The target is a GSKIP domain-containing protein from Lichtheimia.

Target sequence: MRKCSLDEELDAATREYDYGIVPGSCTVFVRDTANNVGRLDLTLLEDVLVVIDLTDQGYMVTSCSALSNAGLALATASKAQSHLNKPFETLESLLMAISPLFCQRFQEVLLSKLLQDPNTNKNSEEDVHQWVQPS

Starting nanobody, numbered sequentially along its chain: DVQLVESGGGLVQPGGSLRLSCAASESIFRFFIMAWYRQGPGEQRELVAVISSSGITFYADSVKGRFTISRDNAKNMVYLLMSNLRPEDTAVYYCNRLDGEPWGQGTQVTVSS

Modelled complex:
């Protein structure tokens, strides 16, 4: 009776939300199956680097850094700081809580798919198996 | 791979209601954006409703106010409550992750008087 492994969950997390972060920035750097702990970092569209732990408690930001002195980066880093070590059940809800640009991209991308012509068959190969959108 | 089994379709009169169910085979389901699609006779499959992993929902204009998508992550289930059904809602309904494959068998909904 195998359920999803830590590796499968981390892989899904890195692919599912690429449209709403700096594309390709989500990287797993700890895969500790013995303790059921994953760790990843990603860069928010607001130019903020966050480190996220995945444990049995869910997803938590454990570190954040603004990558520039732009006001949006500083404000978003401050927002992420206020949520440090707060567990979220999903990566989506974590990103919604800290990244206004993620929220905007999420709505834009999902609404655009609902408005697509059902006869459109110009999808690239099986990349559509995963919810992966160009940024 | 997530395997999906749709059920709950049937024959219903206009104005009636049905609840469709989608059972996912694996717990990774909770991380996916899930969707209901439908394919009417001689038509292409179309996206009908979307529910995100955190429960945020979006609907095609043709079903807004009549259909409700929901999910139960503890049971790995997605639901589509269809109300005030019309003959043009007649279709095979499919559940999948957004832009996902493969497709299940679907469940037939027929609305006729």
């Amino acid at each position: 009776m195998r359920k999803c492994s830590l590796d499968e969950e981390l892989d899904a997390a890195t692919r599912e939300y690429d449209y709403g972060i700096v594309p390709g920035s989500c990287t797993v750097f700890v895969r500790d199956t013995a303790n059921n702990v994953g760790r990843l970092d990603l860069t928010l569209l607001e130019d903020v680097l966050v480190v996220i732990d995945l444990t049995d408690q869910g997803y938590m930001v454990t570190s954040c850094s603004a990558l520039s002195n732009a006001g949006l980066a500083l404000a978003t880093a401050s927002k992420a700081q206020s949520h440090l070590n707060k567990p979220f059940e999903t990566l989506e809800s974590l990103l919604m809580a800290i990244s206004p640009l993620f929220c905007q991209r999420f709505q834009e991308v999902l609404l655009s798919k609902l408005l697509q012509d059902p006869n459109t068959n110009k999808n690239s190969e099986e990349d559509v198996h995963q919810w992966v959108q160009p940024s | 791979d997530v395997q999906l089994v749709e059920s709950g379709g049937g024959l219903v009169q206009p104005g009636g209601s049905l609840r469709l169910s989608c059972a996912a085979s694996e717990s990774i389901f909770r991380f996916f954006i899930m969707a209901w699609y439908r394919q009417g006779p001689g038509e292409q499959r179309e996206l009908v409703a979307v529910i995100s992993s955190s429960g945020i929902t979006f609907y095609a204009d043709s079903v807004k106010g009549r259909f409700t998508i929901s999910r139960d992550n503890a049971k790995n289930m997605v639901y589509l409550l269809m109300s005030n059904l019309r003959p043009e809602d007649t279709a095979v309904y499919y559940c999948n992750r957004l832009d996902g494959e493969p497709w299940g068998q679907g469940t037939q909904v027929t609305v006729s008087s």

All structures and effects described here come from computation, not experiment.

Round 1 changes the binder's Tyr59 to Gln in CDR2 and Glu101 to Lys in CDR3. Predicted affinity is essentially unchanged, and the starting design remains the incumbent. Either residue at 59 only grazes target Leu114, and neither at 101 makes a lasting contact, which may be why even a charge reversal is tolerated.

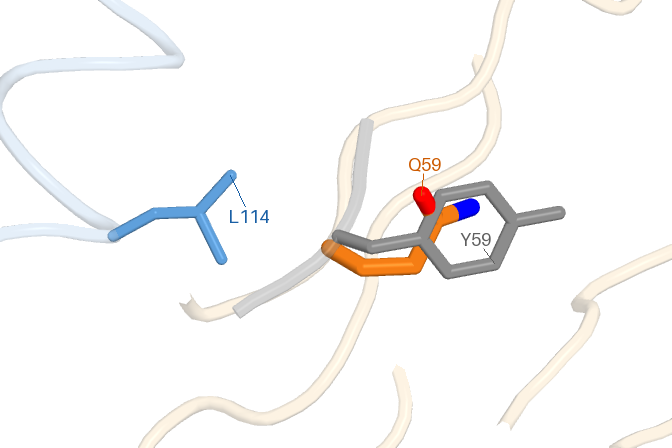
Tyr59 to Gln, with the old side chain in gray, the new one in orange and target Leu114 in blue. Only one of the repeated predictions is pictured each time, with dashes for its possible hydrogen bonds; the description keeps to bonds found in a majority of the models.

In round 2, Leu98 to Phe in CDR3 is predicted to destabilize the complex and is dropped. The leucine rests against target Lys113. A rigid ring may fit that space less well, but the variant cannot be placed reliably, so its contacts are unknown.

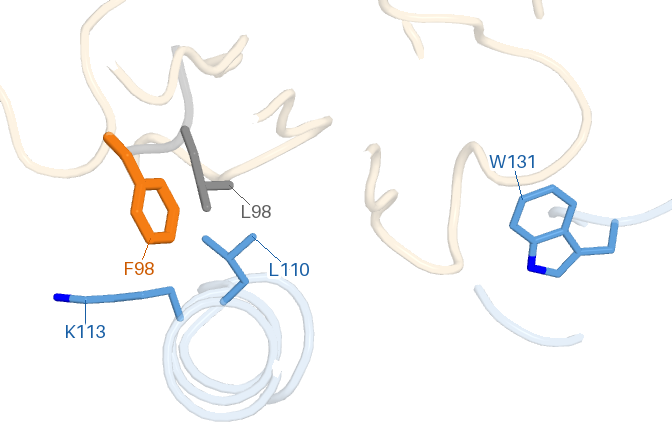
Leu98 to Phe, with target Leu110, Lys113 and Trp131.

Round 3 tries Ile56 to Arg in CDR2, and predicted affinity is lower. The isoleucine, which is retained, lies on target Met96 and Phe106. No dependable binding geometry emerges for the variant; this nonpolar patch would presumably offer little compensation for stripping water from a charged group.

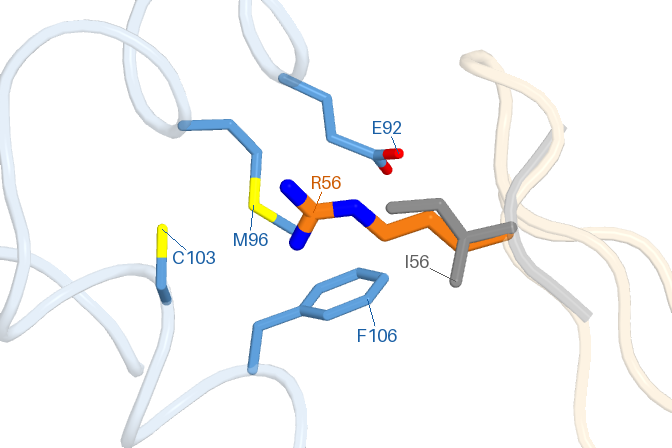
Ile56 to Arg, overlaid on the incumbent's pose near target Met96 and Phe106.

Phe58 to Leu, the CDR2 substitution of round 4, leaves predicted affinity about level, so the incumbent stands. The phenylalanine spans Phe106, Gln107, Leu110, Leu111 and Leu114 on a target helix, whereas leucine keeps only Leu110. The binder also shifts, bringing its Ser27 against target Cys4 and its Phe31 against target Ala12 and Glu16, which may offset the loss.

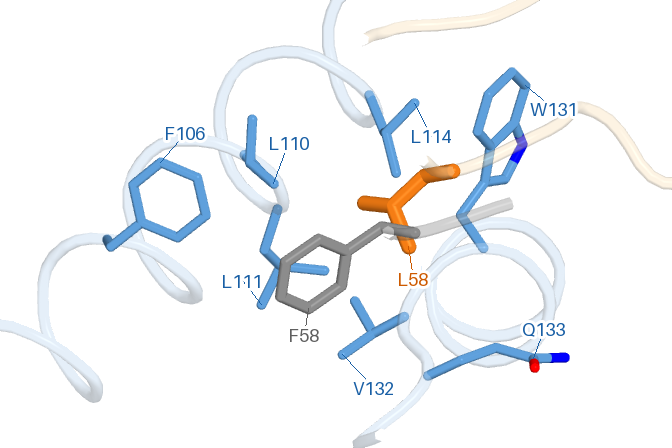
Phe58 to Leu, with target Phe106, Leu110, Leu111 and Leu114.

Round 5 pairs Arg97 to Val with Asp99 to Thr in CDR3. Predicted affinity falls, and neither is kept. Arg97 has no stable partner on the target, while Asp99 forms a salt bridge with target Lys113 that neutral threonine cannot reproduce. That loss is a plausible cause, but the substitutions are not separated and the variant's placement is uncertain.

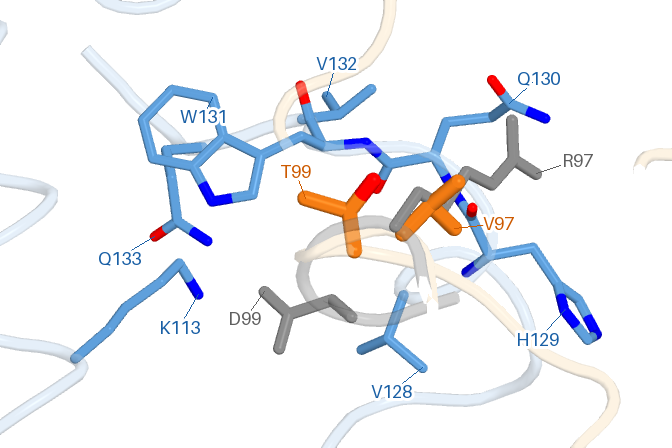
Arg97 to Val and Asp99 to Thr, overlaid on the incumbent's pose with target Lys113 and Val128 through Gln133.

Round 6 combines Ile28 to Met in CDR1 with Ser54 to Arg in CDR2. The pair is predicted to destabilize the complex severely and is discarded. In the incumbent, Ile28 sits against target Cys4, Glu8 and Glu9, and Ser54 hydrogen bonds to target Glu92 through both backbone and hydroxyl. Despite its complementary charge, arginine may be too long for this arrangement, though there is no reliable model to assign the blame.

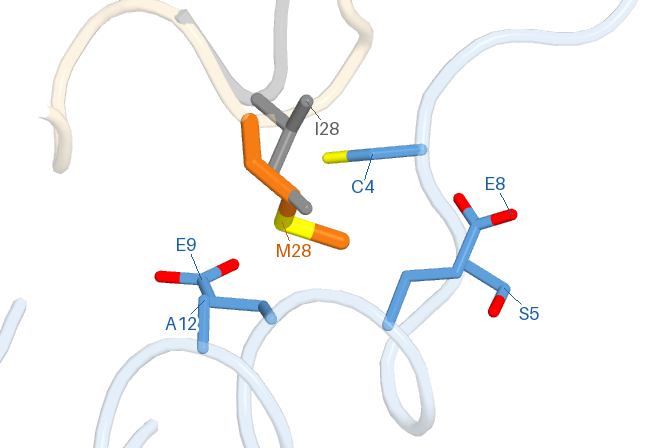
Ile28 to Met, overlaid on the incumbent's pose near target Cys4, Glu8 and Glu9.

With Val50 to Lys and Ser53 to Trp, both in CDR2, round 7 gives far lower predicted affinity, and the incumbent stays. Val50 touches target Leu110 and Leu114, and Ser53 hydrogen bonds to target Tyr17 and Glu92. A charge among the leucines or a bulky indole in the serine's place could each explain the result; the variant finds no convincing pose.

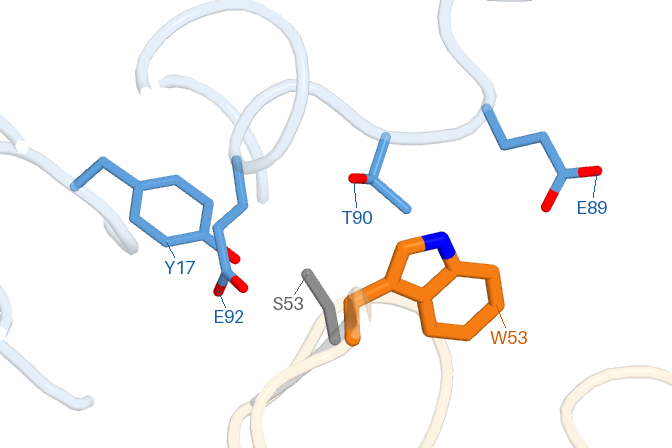
Ser53 to Trp, overlaid on the incumbent's pose near target Tyr17, Thr90 and Glu92.

Round 8 makes Ile28 to Asn and Asp99 to Ser. Predicted affinity is lower, and both are set aside. The new contacts cannot be established, but asparagine may lose the isoleucine's packing around target Cys4, and serine lacks the charge to pair with target Lys113.

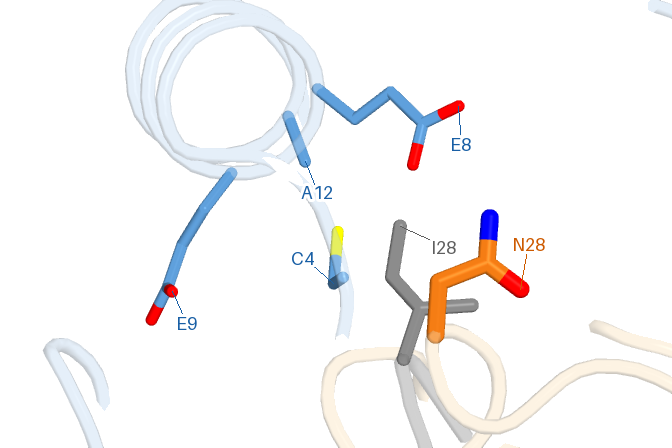
Ile28 to Asn, with target Cys4, Glu8, Glu9 and Ala12.

In round 9, Phe58 to His sharply lowers predicted affinity and is rejected. The variant has no well-defined position on the target. Since leucine is tolerated here, the surface around target Leu110 and Leu114 seems to need nonpolar bulk more than a ring as such.

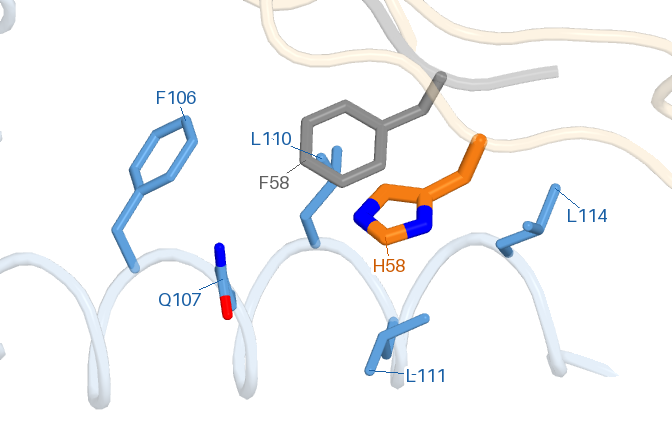
Phe58 to His, with target Phe106, Gln107, Leu110, Leu111 and Leu114.

Round 10 introduces Ser52 to Gly and Ser53 to Ala in CDR2. Together they are predicted to stabilize the complex greatly, and this design becomes the incumbent. The serines' side-chain hydrogen bonds to target Glu92 disappear, as do the bond from Ser53 to target Tyr17 and the contact of Ser52 with target Phe106. Gly52 only brushes Glu92, while Ala53 keeps the backbone bond to it and nestles against both it and target Thr90. Binder Ile33 gains packing with target Tyr17 and Phe106, and binder Phe31 with target Cys4. Hydroxyls are costly to bury, and removing them may allow a closer fit, although neither substitution can be credited alone.

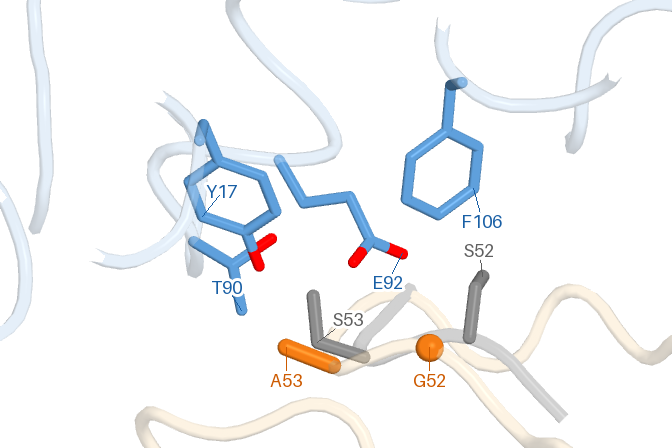
Ser52 to Gly and Ser53 to Ala, with target Tyr17, Thr90, Glu92 and Phe106.

Round 11 adds Phe31 to Leu in CDR1 and Thr57 to Ile in CDR2. Predicted affinity drops below the new incumbent's, so neither is carried forward. Position 57 makes no persistent contact either way. Leu31 keeps target Glu9, loses Cys4 and gains a backbone hydrogen bond to Tyr17, while binder Arg30 forms a salt bridge with Glu9. Other losses may outweigh these gains: binder Ile33 gives up its backbone bond to target Glu16 and its packing with Tyr17, and binder Val50 leaves target Leu114.

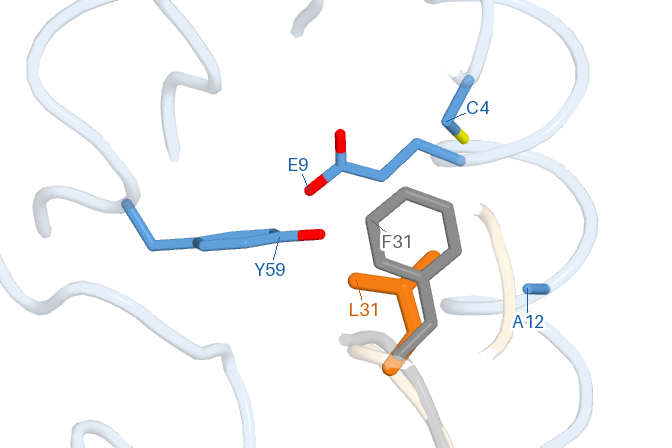
Phe31 to Leu, with target Cys4, Glu9 and Ala12.

Phe58 to Val, in round 12, is predicted to destabilize the complex strongly and is not adopted. Valine reaches target Leu110 and Leu114 but loses the ring's contacts with Phe106, Gln107 and Leu111. Though nonpolar, it appears too short for this helical face.

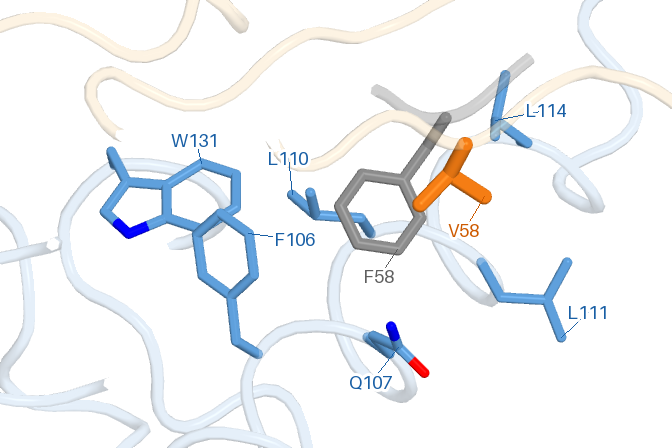
Phe58 to Val, with target Phe106, Gln107, Leu110, Leu111 and Leu114.

Round 13 reverses a CDR3 charge with Asp99 to Lys. Predicted affinity is lower, and the aspartate stays. The salt bridge to target Lys113 is gone and Lys99 finds no regular partner; a new contact between binder Glu46 and target Pro118 apparently does not compensate. This single substitution supports the role of the bridge suspected in rounds 5 and 8.

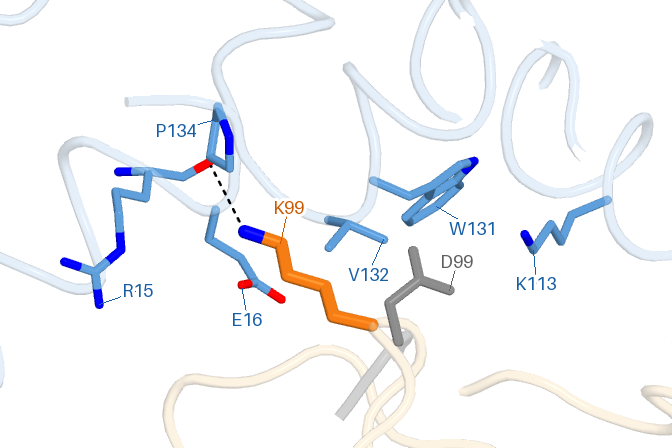
Asp99 to Lys, with target Arg15, Glu16 and Lys113.

In round 14, Phe32 to Tyr in CDR1 gives higher predicted affinity and joins the incumbent. Both rings lie against target Ala12 and Glu16, and no hydrogen bond appears for the new hydroxyl, so the benefit may be indirect. Binder Arg30 gains a salt bridge with target Glu9, binder Ile33 packs against Glu16, and binder Phe31 trades target Cys4 for Glu8.

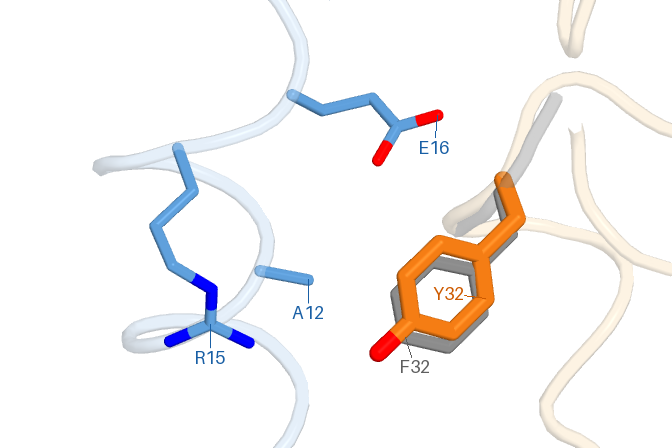
Phe32 to Tyr, with target Ala12, Arg15 and Glu16.

Round 15 changes the neighbouring Ile33 to Leu, with little effect on predicted affinity and no change of incumbent. Leucine preserves the backbone bond to target Glu16 and the packing with Glu16, Tyr17 and Phe106. It also reaches target Leu110, but binder Val50 loses that contact and binder Arg30 its salt bridge, so the changes seem to cancel.

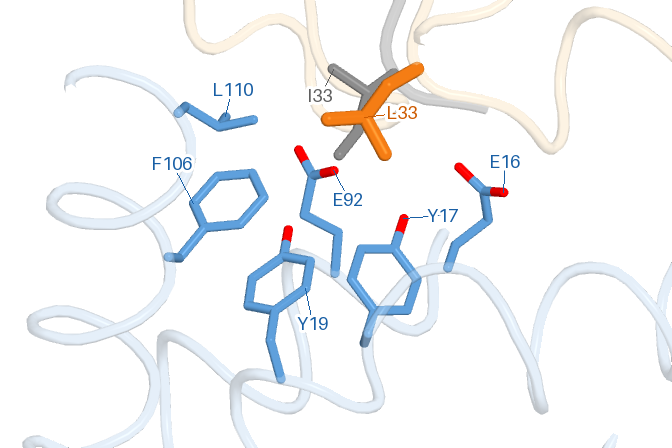
Ile33 to Leu, with target Glu16, Tyr17, Phe106 and Leu110.

Phe31 to Gly, in round 16, is predicted to stabilize the complex and is carried forward. The ring's packing with target Glu8, Glu9 and Ala12 gives way to faint contact with Ala12, Glu16 and Tyr17. Binder Glu26 escapes the like charge of target Glu8 and hydrogen bonds to target Ser5, suggesting that CDR1 settles more comfortably. The explanation is only partial, since binder Arg30 loses its salt bridge and binder Arg97 approaches the like charge of target Arg15.

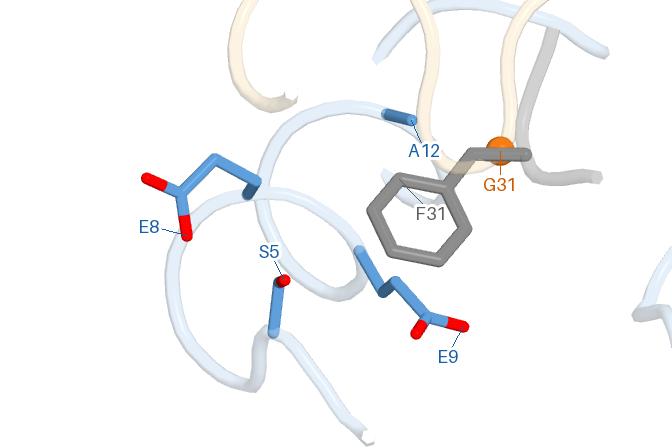
Phe31 to Gly, with target Ser5, Glu8, Glu9 and Ala12.

Round 17 tests Tyr32 to Lys. Predicted affinity declines, and tyrosine is kept. Although this target helix is rich in acidic residues, lysine merely skims Ala12 and Glu16, probably a poor replacement for a broad ring. Binder Glu26 also loses its bond to target Ser5, even as binder Arg30 regains its salt bridge and Arg97 moves clear of target Arg15.

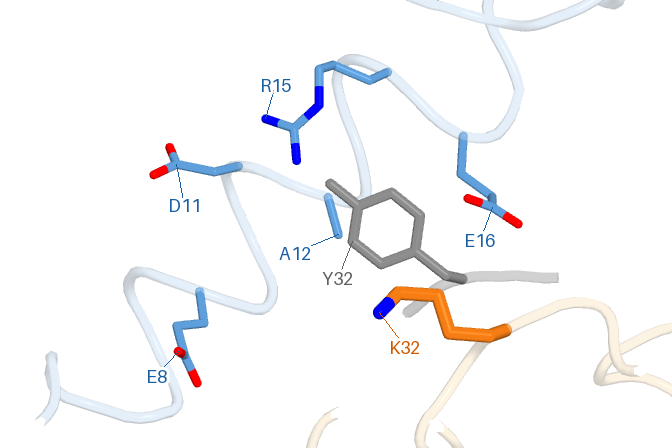
Tyr32 to Lys, with target Glu8, Asp11, Ala12 and Glu16.

In round 18, Phe58 to Asn makes predicted affinity far lower, and the incumbent holds. Asparagine retains only target Leu110 and Leu114. Binder Ile33 loses packing with target Glu16 and Tyr17, and binder Glu26 swaps its bond to target Ser5 for contact with Lys3, although binder Gly31 gains a backbone bond to Tyr17. Small and polar, asparagine seems to combine the drawbacks of valine and histidine.

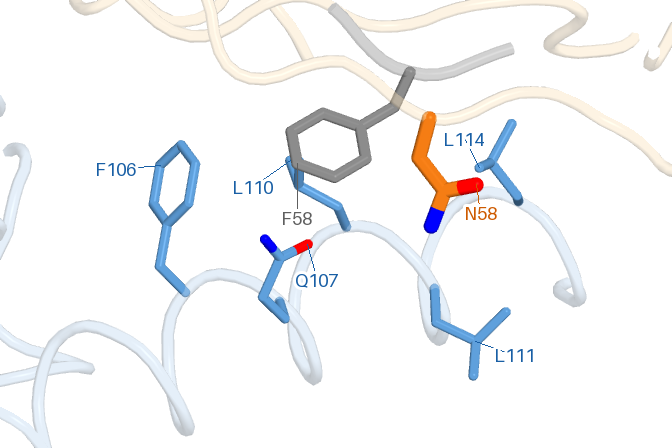
Phe58 to Asn, with target Phe106, Gln107, Leu110, Leu111 and Leu114.

The best design is that of round 16, carrying Phe31 to Gly, Phe32 to Tyr, Ser52 to Gly and Ser53 to Ala. Its modelled interface is well defined, and its predicted affinity is far higher than the starting nanobody's.

Final sequence: DVQLVESGGGLVQPGGSLRLSCAASESIFRGYIMAWYRQGPGEQRELVAVIGASGITFYADSVKGRFTISRDNAKNMVYLLMSNLRPEDTAVYYCNRLDGEPWGQGTQVTVSS

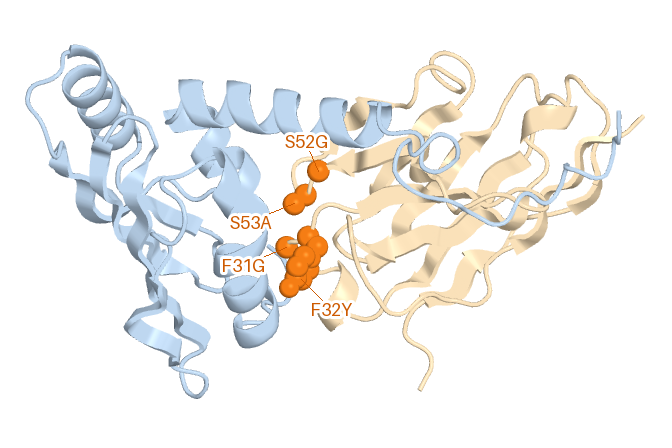
The final complex, with the target in pale blue, the binder in pale orange and the side chains that differ from the start as orange spheres.

The predictions favor a binder that covers the target's nonpolar surface, from Met96 and Phe106 to Leu114, with hydrophobic side chains such as Leu47, Val50, Ile56 and Phe58. Position 58 needs both reach and nonpolar character: leucine is tolerated in the starting design, with a shifted pose, whereas valine, histidine and asparagine are very costly. Near target Glu92, small residues are preferred, with Gly52 and Ala53 as a pair beside the hydrogen-bonding Ser54.

Facing the target helix that bears Ala12 and Glu16, the favored CDR1 has glycine at 31, tyrosine at 32 and isoleucine or leucine at 33. Target Lys113 is best served by binder Leu98 and an acidic Asp99. The predictions argue against arginine at 56, lysine at 32 or 99, and phenylalanine at 98. Lysine at 50, tryptophan at 53 and arginine at 54 are also suspect, though each is tested only alongside another substitution.